The target is a FadR/GntR family transcriptional regulator from Mycobacteriales, possibly a single domain of it.

Target sequence: MAEPSFGHITAHVEAGVTLLASAEAVTVDQLMEVRQLTEVPAAGAAAFRRTDEQLAELRATMYEPTTEVSEEMHLAHQEFHRIVLHAAGNPLLDLVTVPVFKVLSSRFSRDMAPRGVWPGVDADHIGIYDAIAARDSITAMNLMRRHLDQLGDIYKQMDLLRRPS

Starting binder: GKVSLTIETVKELRAIFVRIAETHSSSEIRAAAAWNVGLLDDALEDKAASGDGSDLIEFPEQKVAVWLALIEEAERSQ

Modelled complex:
Amino acid sequence: MAEPSFGHITAHVEAGVTLLASAEAVTVDQLMEVRQLTEVPAAGAAAFRRTDEQLAELRATMYEPTTEVSEEMHLAHQEFHRIVLHAAGNPLLDLVTVPVFKVLSSRFSRDMAPRGVWPGVDADHIGIYDAIAARDSITAMNLMRRHLDQLGDIYKQMDLLRRPS
Amino acid sequence: GKVSLTIETVKELRAIFVRIAETHSSSEIRAAAAWNVGLLDDALEDKAASGDGSDLIEFPEQKVAVWLALIEEAERSQ
Repeated sequence: MAEPSFGHITAHVEAGVTLLASAEAVTVDQLMEVRQLTEVPAAGAAAFRRTDEQLAELRATMYEPTTEVSEEMHLAHQEFHRIVLHAAGNPLLDLVTVPVFKVLSSRFSRDMAPRGVWPGVDADHIGIYDAIAARDSITAMNLMRRHLDQLGDIYKQMDLLRRPS
Repeated sequence: GKVSLTIETVKELRAIFVRIAETHSSSEIRAAAAWNVGLLDDALEDKAASGDGSDLIEFPEQKVAVWLALIEEAERSQ
């Protein structure tokens, strides 16, 4: 029997989540619940455990809030969250949460929302970054929770307008 | 498929959503209407910046269908 690797495990999880998404069995609320249960504690752990190199990587994903909409900005936003999960120090958090990002990316793009919603969303990363840089776990968790609540509301609105015939 | 709407029609849709956002009894329907006011404003802004002489704005057919369905739901529920 071949020894499992994170790459093999990730591929199996992604396939399972993709199958459920194709059957439309997975809701926005369910996807965001996974993100809340993993990314909020991960923000706290990252504040405690992050290295200076990880902090620099986190900073590199950040851009000035803007009403311009692009796929690059969407991917950079998601990469911020991936680095937070990684800095938490438990690779199983990445394994569980990264497939959720892929389902959300496949269903939604930023041009499905009014451009005016995104500057505030992107600005939230500033506070989360500052809390992690300061090693303030409680603030990092509270800010991540509020940020993901806002994203959940945005995704739900986009989902209402995405509906296939 | 794509649907072309005149600037006038887009402004009429916007006015309908503004009314729903301001007066409908359901907070969920008010929020959905306000969201679509924002999308229509973005489209009007992009059209004005384009500088072409056409008064037509293209939308995905599915998006127009969703807009009409929301208006129908808002009228049915209040």

Every structure and binding outcome here is predicted by computation, and none is measured.

## Candidate 1

What happens when the starting binder takes p.Ala31Asn + p.Trp35Met + p.Asp42Glu?

Result: Predicted affinity falls, so the start remains the working design. In the binder's second helix, Trp35 originally rests against target Ala113, Pro114, Ile154, Gln157, Met158 and Leu161. Asp42 forms a salt bridge with target Arg115 and hydrogen-bonds to its backbone, while Ala31 has no lasting contact. The candidate cannot be placed reliably, but disturbing both an aromatic anchor and a charged one is a plausible cause.

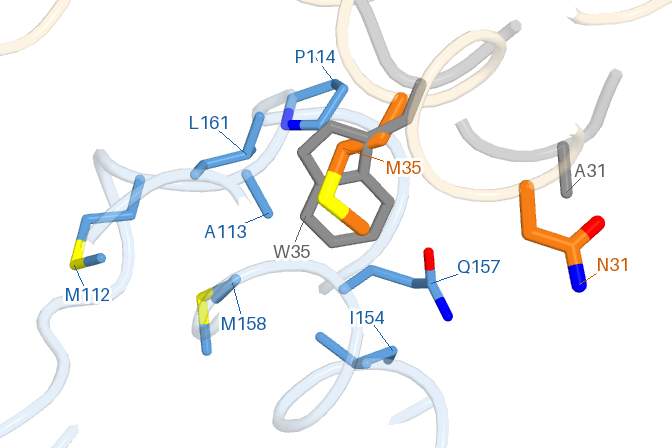
The swaps p.Trp35Met + p.Ala31Asn near target Pro114, Ile154 and Met158, with old side chains gray, new ones orange and target residues blue. In every panel, a dashed line is a polar contact in that particular model; the description keeps to bonds found in a majority of the models.

## Candidate 2

What does p.Lys63Asn + p.Val66Phe do in the binder's third helix?

Result: Predicted binding is stronger, and both swaps enter the working design. Val66 touches target Leu161, whereas Phe66 also reaches Leu160. Asn63 grazes Leu161, where Lys63 had no stable partner. Covering these hydrophobic leucines may help, though neither swap can be credited separately.

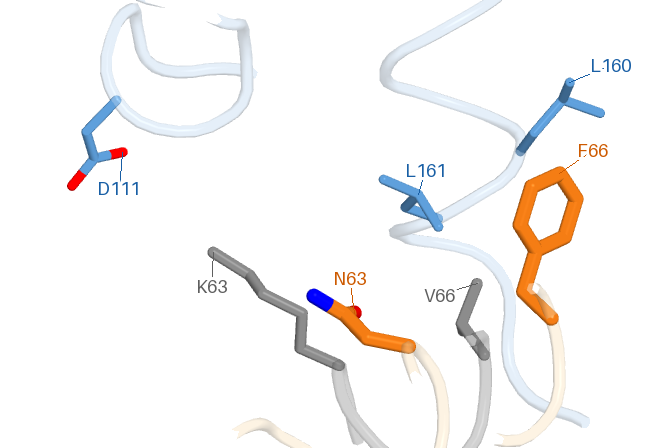
The swaps p.Val66Phe + p.Lys63Asn with target Leu160 and Leu161.

## Candidate 3

How does p.Ala32Met + p.Glu45Arg fare?

Result: The pair is predicted to be harmless but brings no gain, and is not kept. Binder position 32 trades a faint touch on target Gln157 for packing against Leu160. Reversing the charge at position 45 removes its salt bridge to target Arg115. Either that bridge matters little or the new packing offsets its loss.

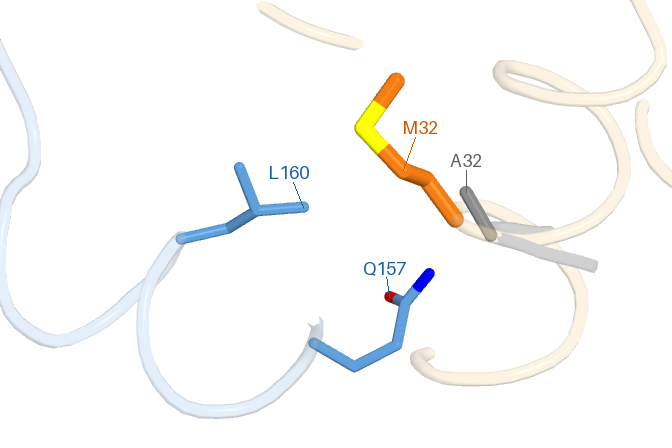
The swap p.Ala32Met beside target Gln157 and Leu160.

## Candidate 4

What follows from p.Ala31Lys + p.Trp35Phe + p.Asn36Gln in the second helix?

Result: The set is predicted to boost binding, and all three swaps are carried forward. Lys31 forms a salt bridge with target Asp153, which alanine cannot do. The smaller ring of Phe35 keeps tryptophan's contacts with target Ala113, Pro114, Ile154, Gln157 and Met158. Gln36 gives up a marginal contact with target Leu161. The new charge pair is an appealing explanation, but it is not tested alone.

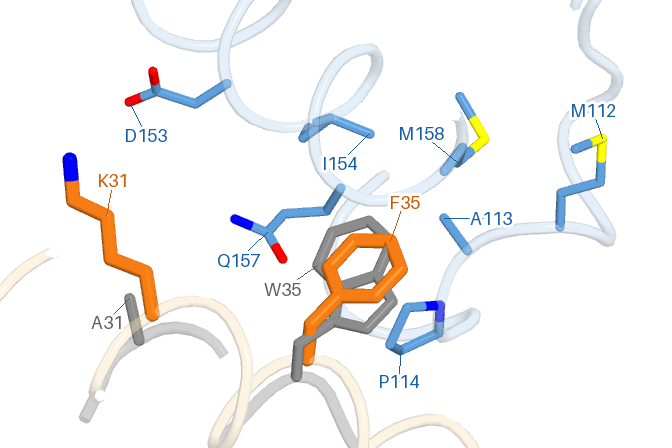
The swaps p.Trp35Phe + p.Ala31Lys with target Pro114, Asp153 and Ile154.

## Candidate 5

What is the effect of p.Ala32Glu + p.Leu39Phe + p.Glu45Met?

Result: The predicted effect is negative, and the swaps are dropped. Glu32 lies against target Gln157 and Leu160. Phe39 adds target Met112 and Leu161 to leucine's partners, Ala113 and Pro114. Met45 only brushes target Arg115, losing the salt bridge. Elsewhere, binder Phe35 gains Leu161 and Phe66 loses Leu160. The extra packing does not pay off, perhaps because it puts a charge beside a leucine or shifts the fit.

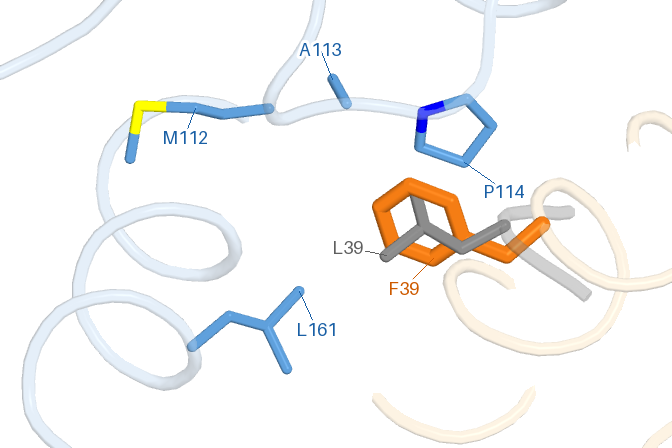
The swap p.Leu39Phe with target Met112, Ala113, Pro114 and Leu161.

## Candidate 6

Where does p.Ala32His + p.Asp46Tyr + p.Gln62Tyr lead?

Result: Predicted affinity falls sharply, and the working design stands. Binder Ala32 contributes little contact, but Asp46 pairs with target Arg115, and Gln62 hydrogen-bonds to the backbone of target Leu161 and Arg162 while resting on Pro164. No dependable bound arrangement emerges for the candidate. Tyrosine lacks aspartate's charge and glutamine's amide, which may account for the drop.

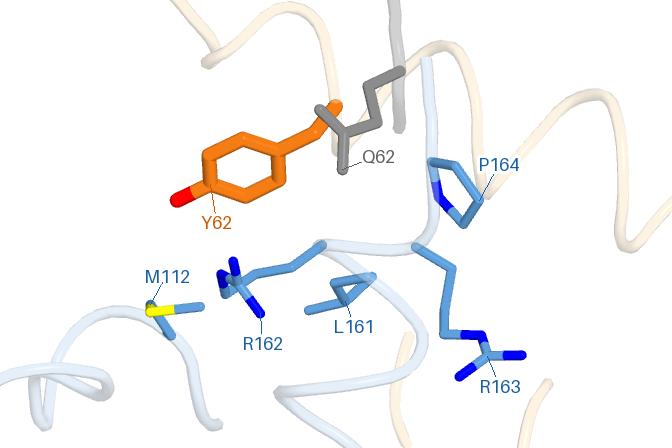
The swap p.Gln62Tyr near target Leu161, Arg162 and Pro164.

## Candidate 7

How does the binder respond to p.Ala32Asn + p.Gly38Ala + p.Asp42Trp?

Result: Predicted binding is much weaker, so nothing is kept. Binder Ala32 and Gly38 only skim target Gln157 and Pro114, respectively, while Asp42 holds Arg115. Tryptophan has no carboxylate to replace that hold, and a methyl at position 38 might crowd the proline. These are inferences, since the candidate's placement is uncertain.

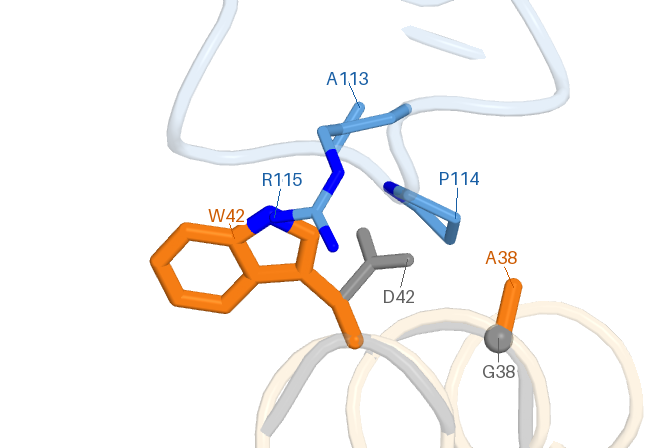
The swaps p.Asp42Trp + p.Gly38Ala, laid onto the earlier design's pose, near target Pro114 and Arg115.

## Candidate 8

What comes of p.Lys11Arg + p.Glu73Lys?

Result: Predicted affinity is essentially unchanged, as is the working design. These positions, in the binder's first and third helices, make no sustained target contact before or after, which probably explains why even a charge reversal is tolerated.

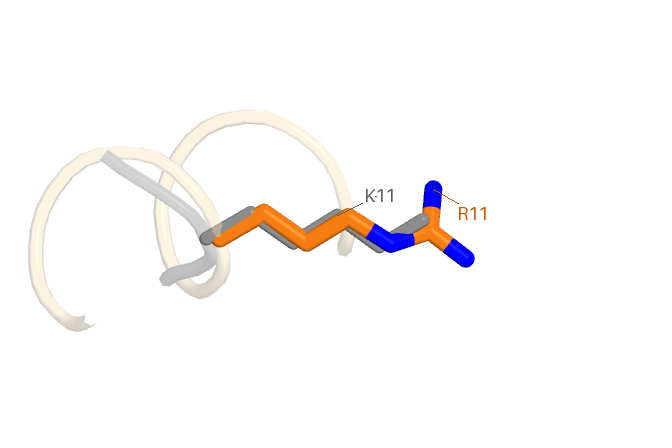
The swap p.Lys11Arg, with no target residue close enough to draw.

## Candidate 9

What does p.Phe35Tyr + p.Gly38Asn + p.Phe66Trp bring?

Result: The set is predicted to diminish binding greatly and is discarded. Binder Phe35 sits between the target's Ala113–Pro114 loop and the helix bearing Ile154, Gly38 lies by Pro114, and Phe66 covers Leu160 and Leu161. All three side chains grow, and no trustworthy pose results. Crowding, or a hydroxyl in the largely nonpolar site at 35, could be responsible.

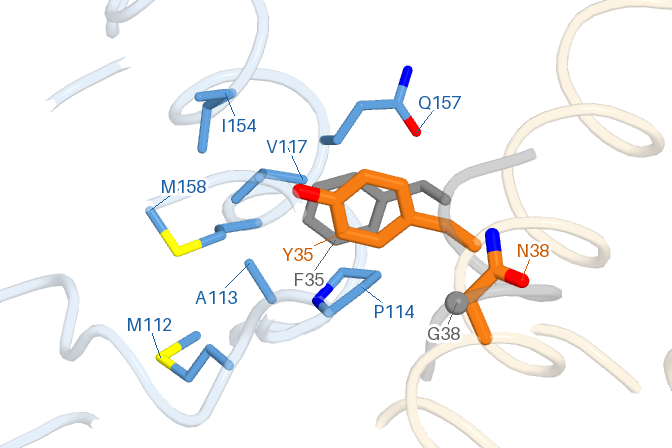
The swaps p.Phe35Tyr + p.Gly38Asn near target Pro114, Ile154 and Met158.

## Candidate 10

How does p.Lys31Leu + p.Glu45Leu + p.Phe66Tyr compare with the working design?

Result: Predicted binding is weaker, and the swaps are left behind. The binder's new leucines give up salt bridges to target Asp153 and Arg115 for glancing contacts with Gln157 and Arg115. Tyr66 still covers target Leu160 and Leu161. Since candidate 3 loses the Glu45 bridge without net harm, the Lys31 bridge may be the costlier loss.

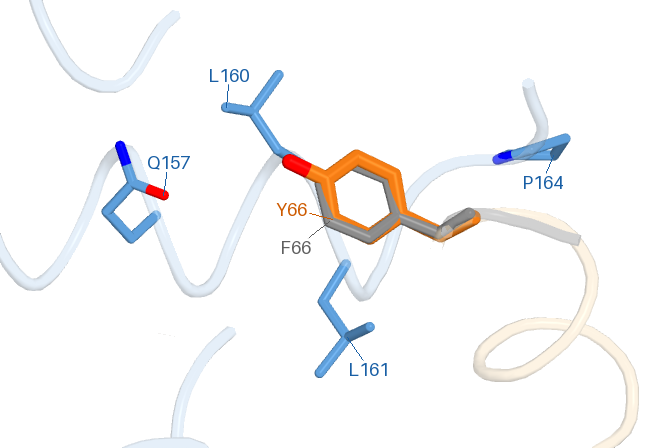
The swap p.Phe66Tyr with target Leu160 and Leu161.

## Candidate 11

What happens with p.Asp46Gly + p.Gln62Asn?

Result: The pair is predicted to be harmful and is not adopted. Binder Gly46 has no side chain to pair with target Arg115. Asn62 keeps an amide but is one carbon shorter, and only grazes target Leu161 and Arg162, losing the backbone hydrogen bonds and the Pro164 contact. Reach appears to matter here, though either swap could explain the decline.

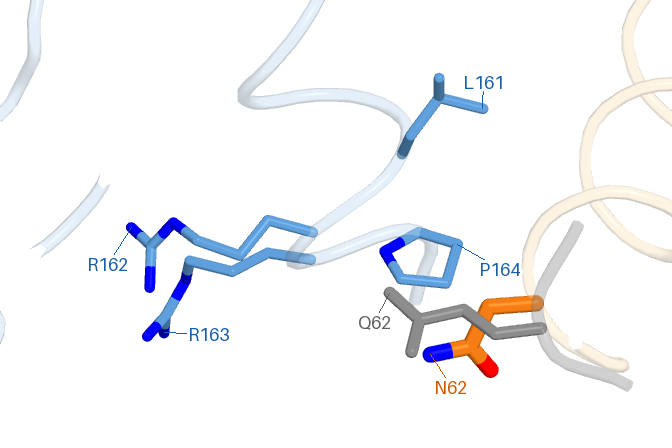
The swap p.Gln62Asn with target Leu161, Arg162 and Pro164.

## Candidate 12

What is the outcome of p.Phe35Ile + p.Asp42Tyr?

Result: The predicted effect is strongly negative, and the working design stays. The binder loses both the flat ring lying against target Pro114 and Ile154 and an acid holding Arg115. Branched isoleucine may fill the site poorly, and tyrosine cannot replace the salt bridge. The new contacts are unknown because the pose is unreliable.

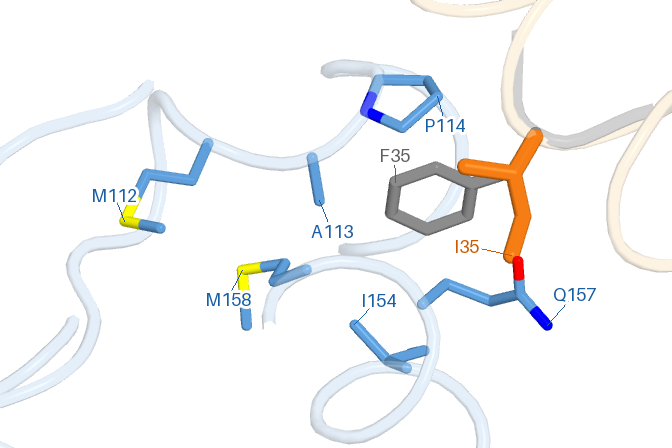
The swap p.Phe35Ile, laid onto the earlier design's pose, near target Pro114, Ile154 and Met158.

## Candidate 13

What does p.Asp42Ala + p.Glu45Asp + p.Asn63Asp do?

Result: Predicted affinity falls steeply, and none of the swaps is retained. The binder adopts a different pose, with positions 42 and 45 no longer holding target Arg115. Position 63 leaves target Leu161 to touch Pro114 and hydrogen-bond to the Arg115 backbone. This suggests that the original acids help set the binder's orientation, although the new acid may also redirect it.

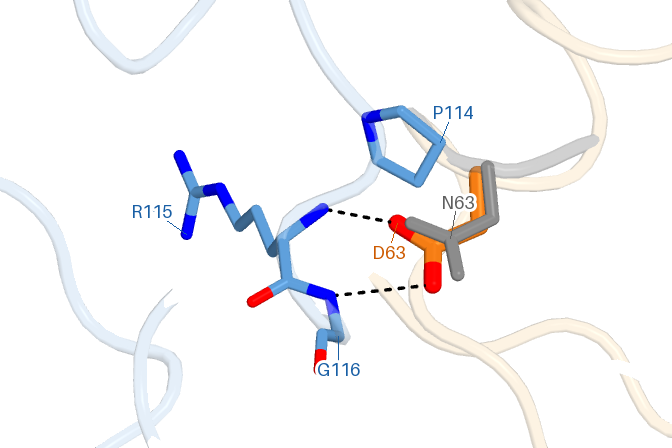
The swap p.Asn63Asp, with the old binder laid onto the new pose, near target Pro114, Arg115 and Gly116.

## Candidate 14

How does p.Lys11Arg + p.Ser54Asp turn out?

Result: The predicted effect is neutral, so the working design is kept as it is. Neither binder position 11 nor loop position 54 engages the target with its old or new side chain.

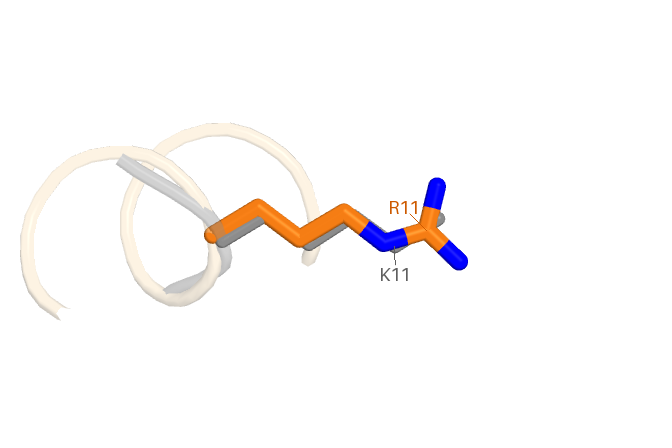
The swap p.Lys11Arg, too far from the target for any of its residues to be drawn.

## Candidate 15

What follows from p.Lys31His + p.Leu39Phe + p.Asp42Glu?

Result: These swaps are predicted to diminish binding and are set aside. Binder His31 loses the bridge to target Asp153 and only brushes Gln157. Phe39 adds target Met112. Glu42 keeps its hold on target Arg115, adding Pro114 and a hydrogen bond to the Gly116 backbone. The lost charge pair may outweigh these additions, or the larger side chains may fit less well.

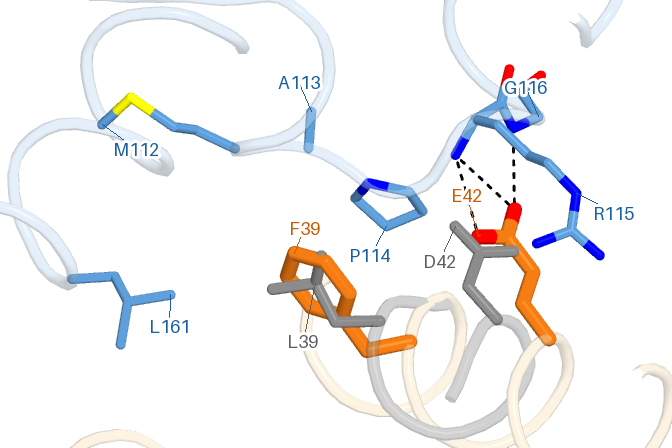
The swaps p.Asp42Glu + p.Leu39Phe with target Met112, Pro114, Arg115 and Gly116.

## Candidate 16

What is the effect of p.Ala32Ser + p.Asp42Glu + p.Gln62Met?

Result: Predicted binding is far weaker, and the candidate is dropped. Binder Ser32 gains a hydrogen bond to target Gln157, and Glu42 again reaches Pro114 and Gly116. Met62 stays on target Pro164 but, lacking an amide, loses its backbone hydrogen bonds. Binder Phe35 also loses target Met158, and Glu45 its bridge to Arg115. The gains apparently cannot offset these scattered losses.

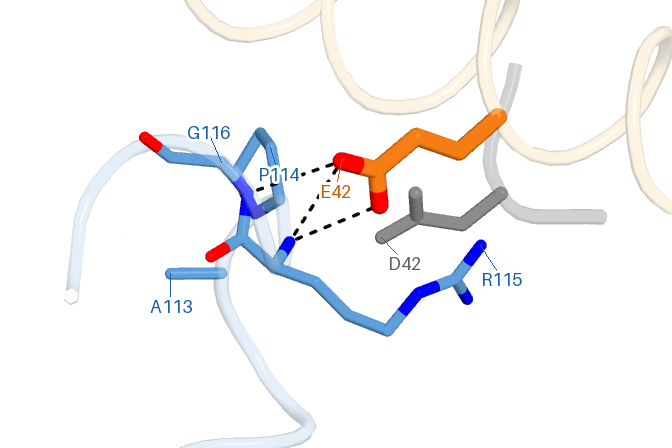
The swap p.Asp42Glu with target Pro114, Arg115 and Gly116.

## Candidate 17

How does the binder fare with p.Phe35Trp + p.Asp42Glu?

Result: The pair is predicted to be very harmful and is not carried forward. Trp35 touches the same target residues as Phe35, Glu42 keeps Arg115 and adds Pro114, and binder Lys31 gains target Gln157. These contacts do not explain the drop. Every candidate containing Glu42 loses predicted affinity, but that swap never appears alone.

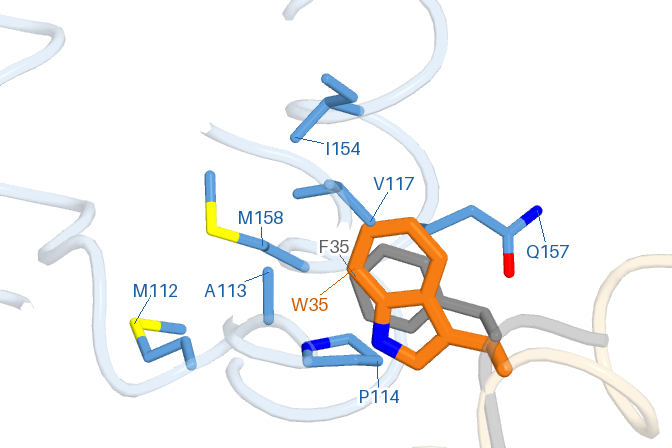
The swap p.Phe35Trp with target Ala113, Pro114, Ile154 and Met158.

## Candidate 18

What comes of p.Thr6Ser + p.Phe66Val + p.Trp67Met?

Result: Predicted affinity rises, and all three swaps join the working design. Binder positions 6 and 67 have no persistent target contact before or after. Val66 covers target Leu160 and Leu161 as phenylalanine does, so a ring seems unnecessary there. Binder Gln62 gains hydrogen bonds to the backbone of target Leu160 and Arg163 and packs against Leu161, while Phe35 loses target Met158. Smaller side chains may let the third helix settle differently, but no swap is isolated.

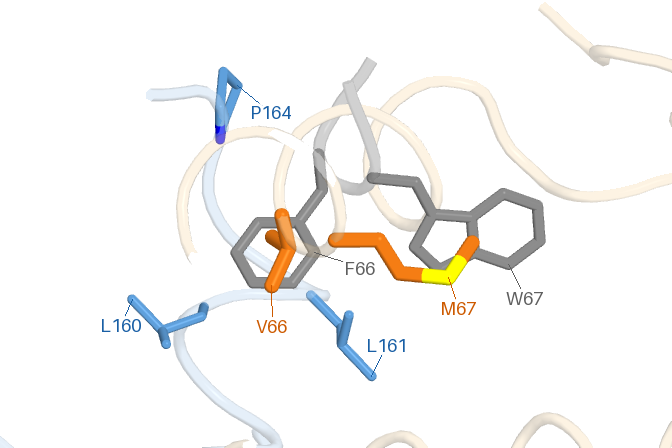
The swaps p.Phe66Val + p.Trp67Met near target Leu160, Leu161 and Pro164.

## What the target wants

Candidate 18 is the best design overall, with a confidently modelled interface and much stronger predicted binding than the start. It carries p.Thr6Ser + p.Ala31Lys + p.Trp35Phe + p.Asn36Gln + p.Lys63Asn + p.Trp67Met.

Final binder: GKVSLSIETVKELRAIFVRIAETHSSSEIRKAAAFQVGLLDDALEDKAASGDGSDLIEFPEQNVAVMLALIEEAERSQ

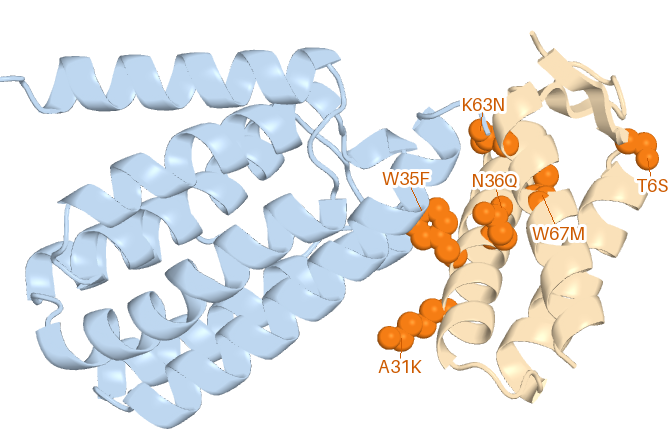
The final complex, with the target pale blue, the binder pale orange and side chains that differ from the start as orange spheres.

On the binder's second helix, the predictions favor Lys31 opposite target Asp153, with hydrophobic Phe35 and Leu39 against target Ala113 and Pro114, the ring also meeting Gln157. They favor acids around target Arg115, especially the short Asp42, which also bonds to its backbone. Asp46 supports it, while Glu45 appears more dispensable.

On the third helix, they favor the long amide of Gln62 for the target backbone at Leu160 and Arg163, Asn63 against target Leu161, and a hydrophobic side chain at 66 over Leu160 and Leu161, where valine suffices.

The predictions disfavor candidates that replace Asp42, even with glutamate, remove the charge at 31 or 46, alter Gln62 or Phe35, or enlarge Gly38 or Leu39. Because the swaps come in groups, these preferences are inferred from recurring patterns, and added contacts alone often fail to improve predicted binding.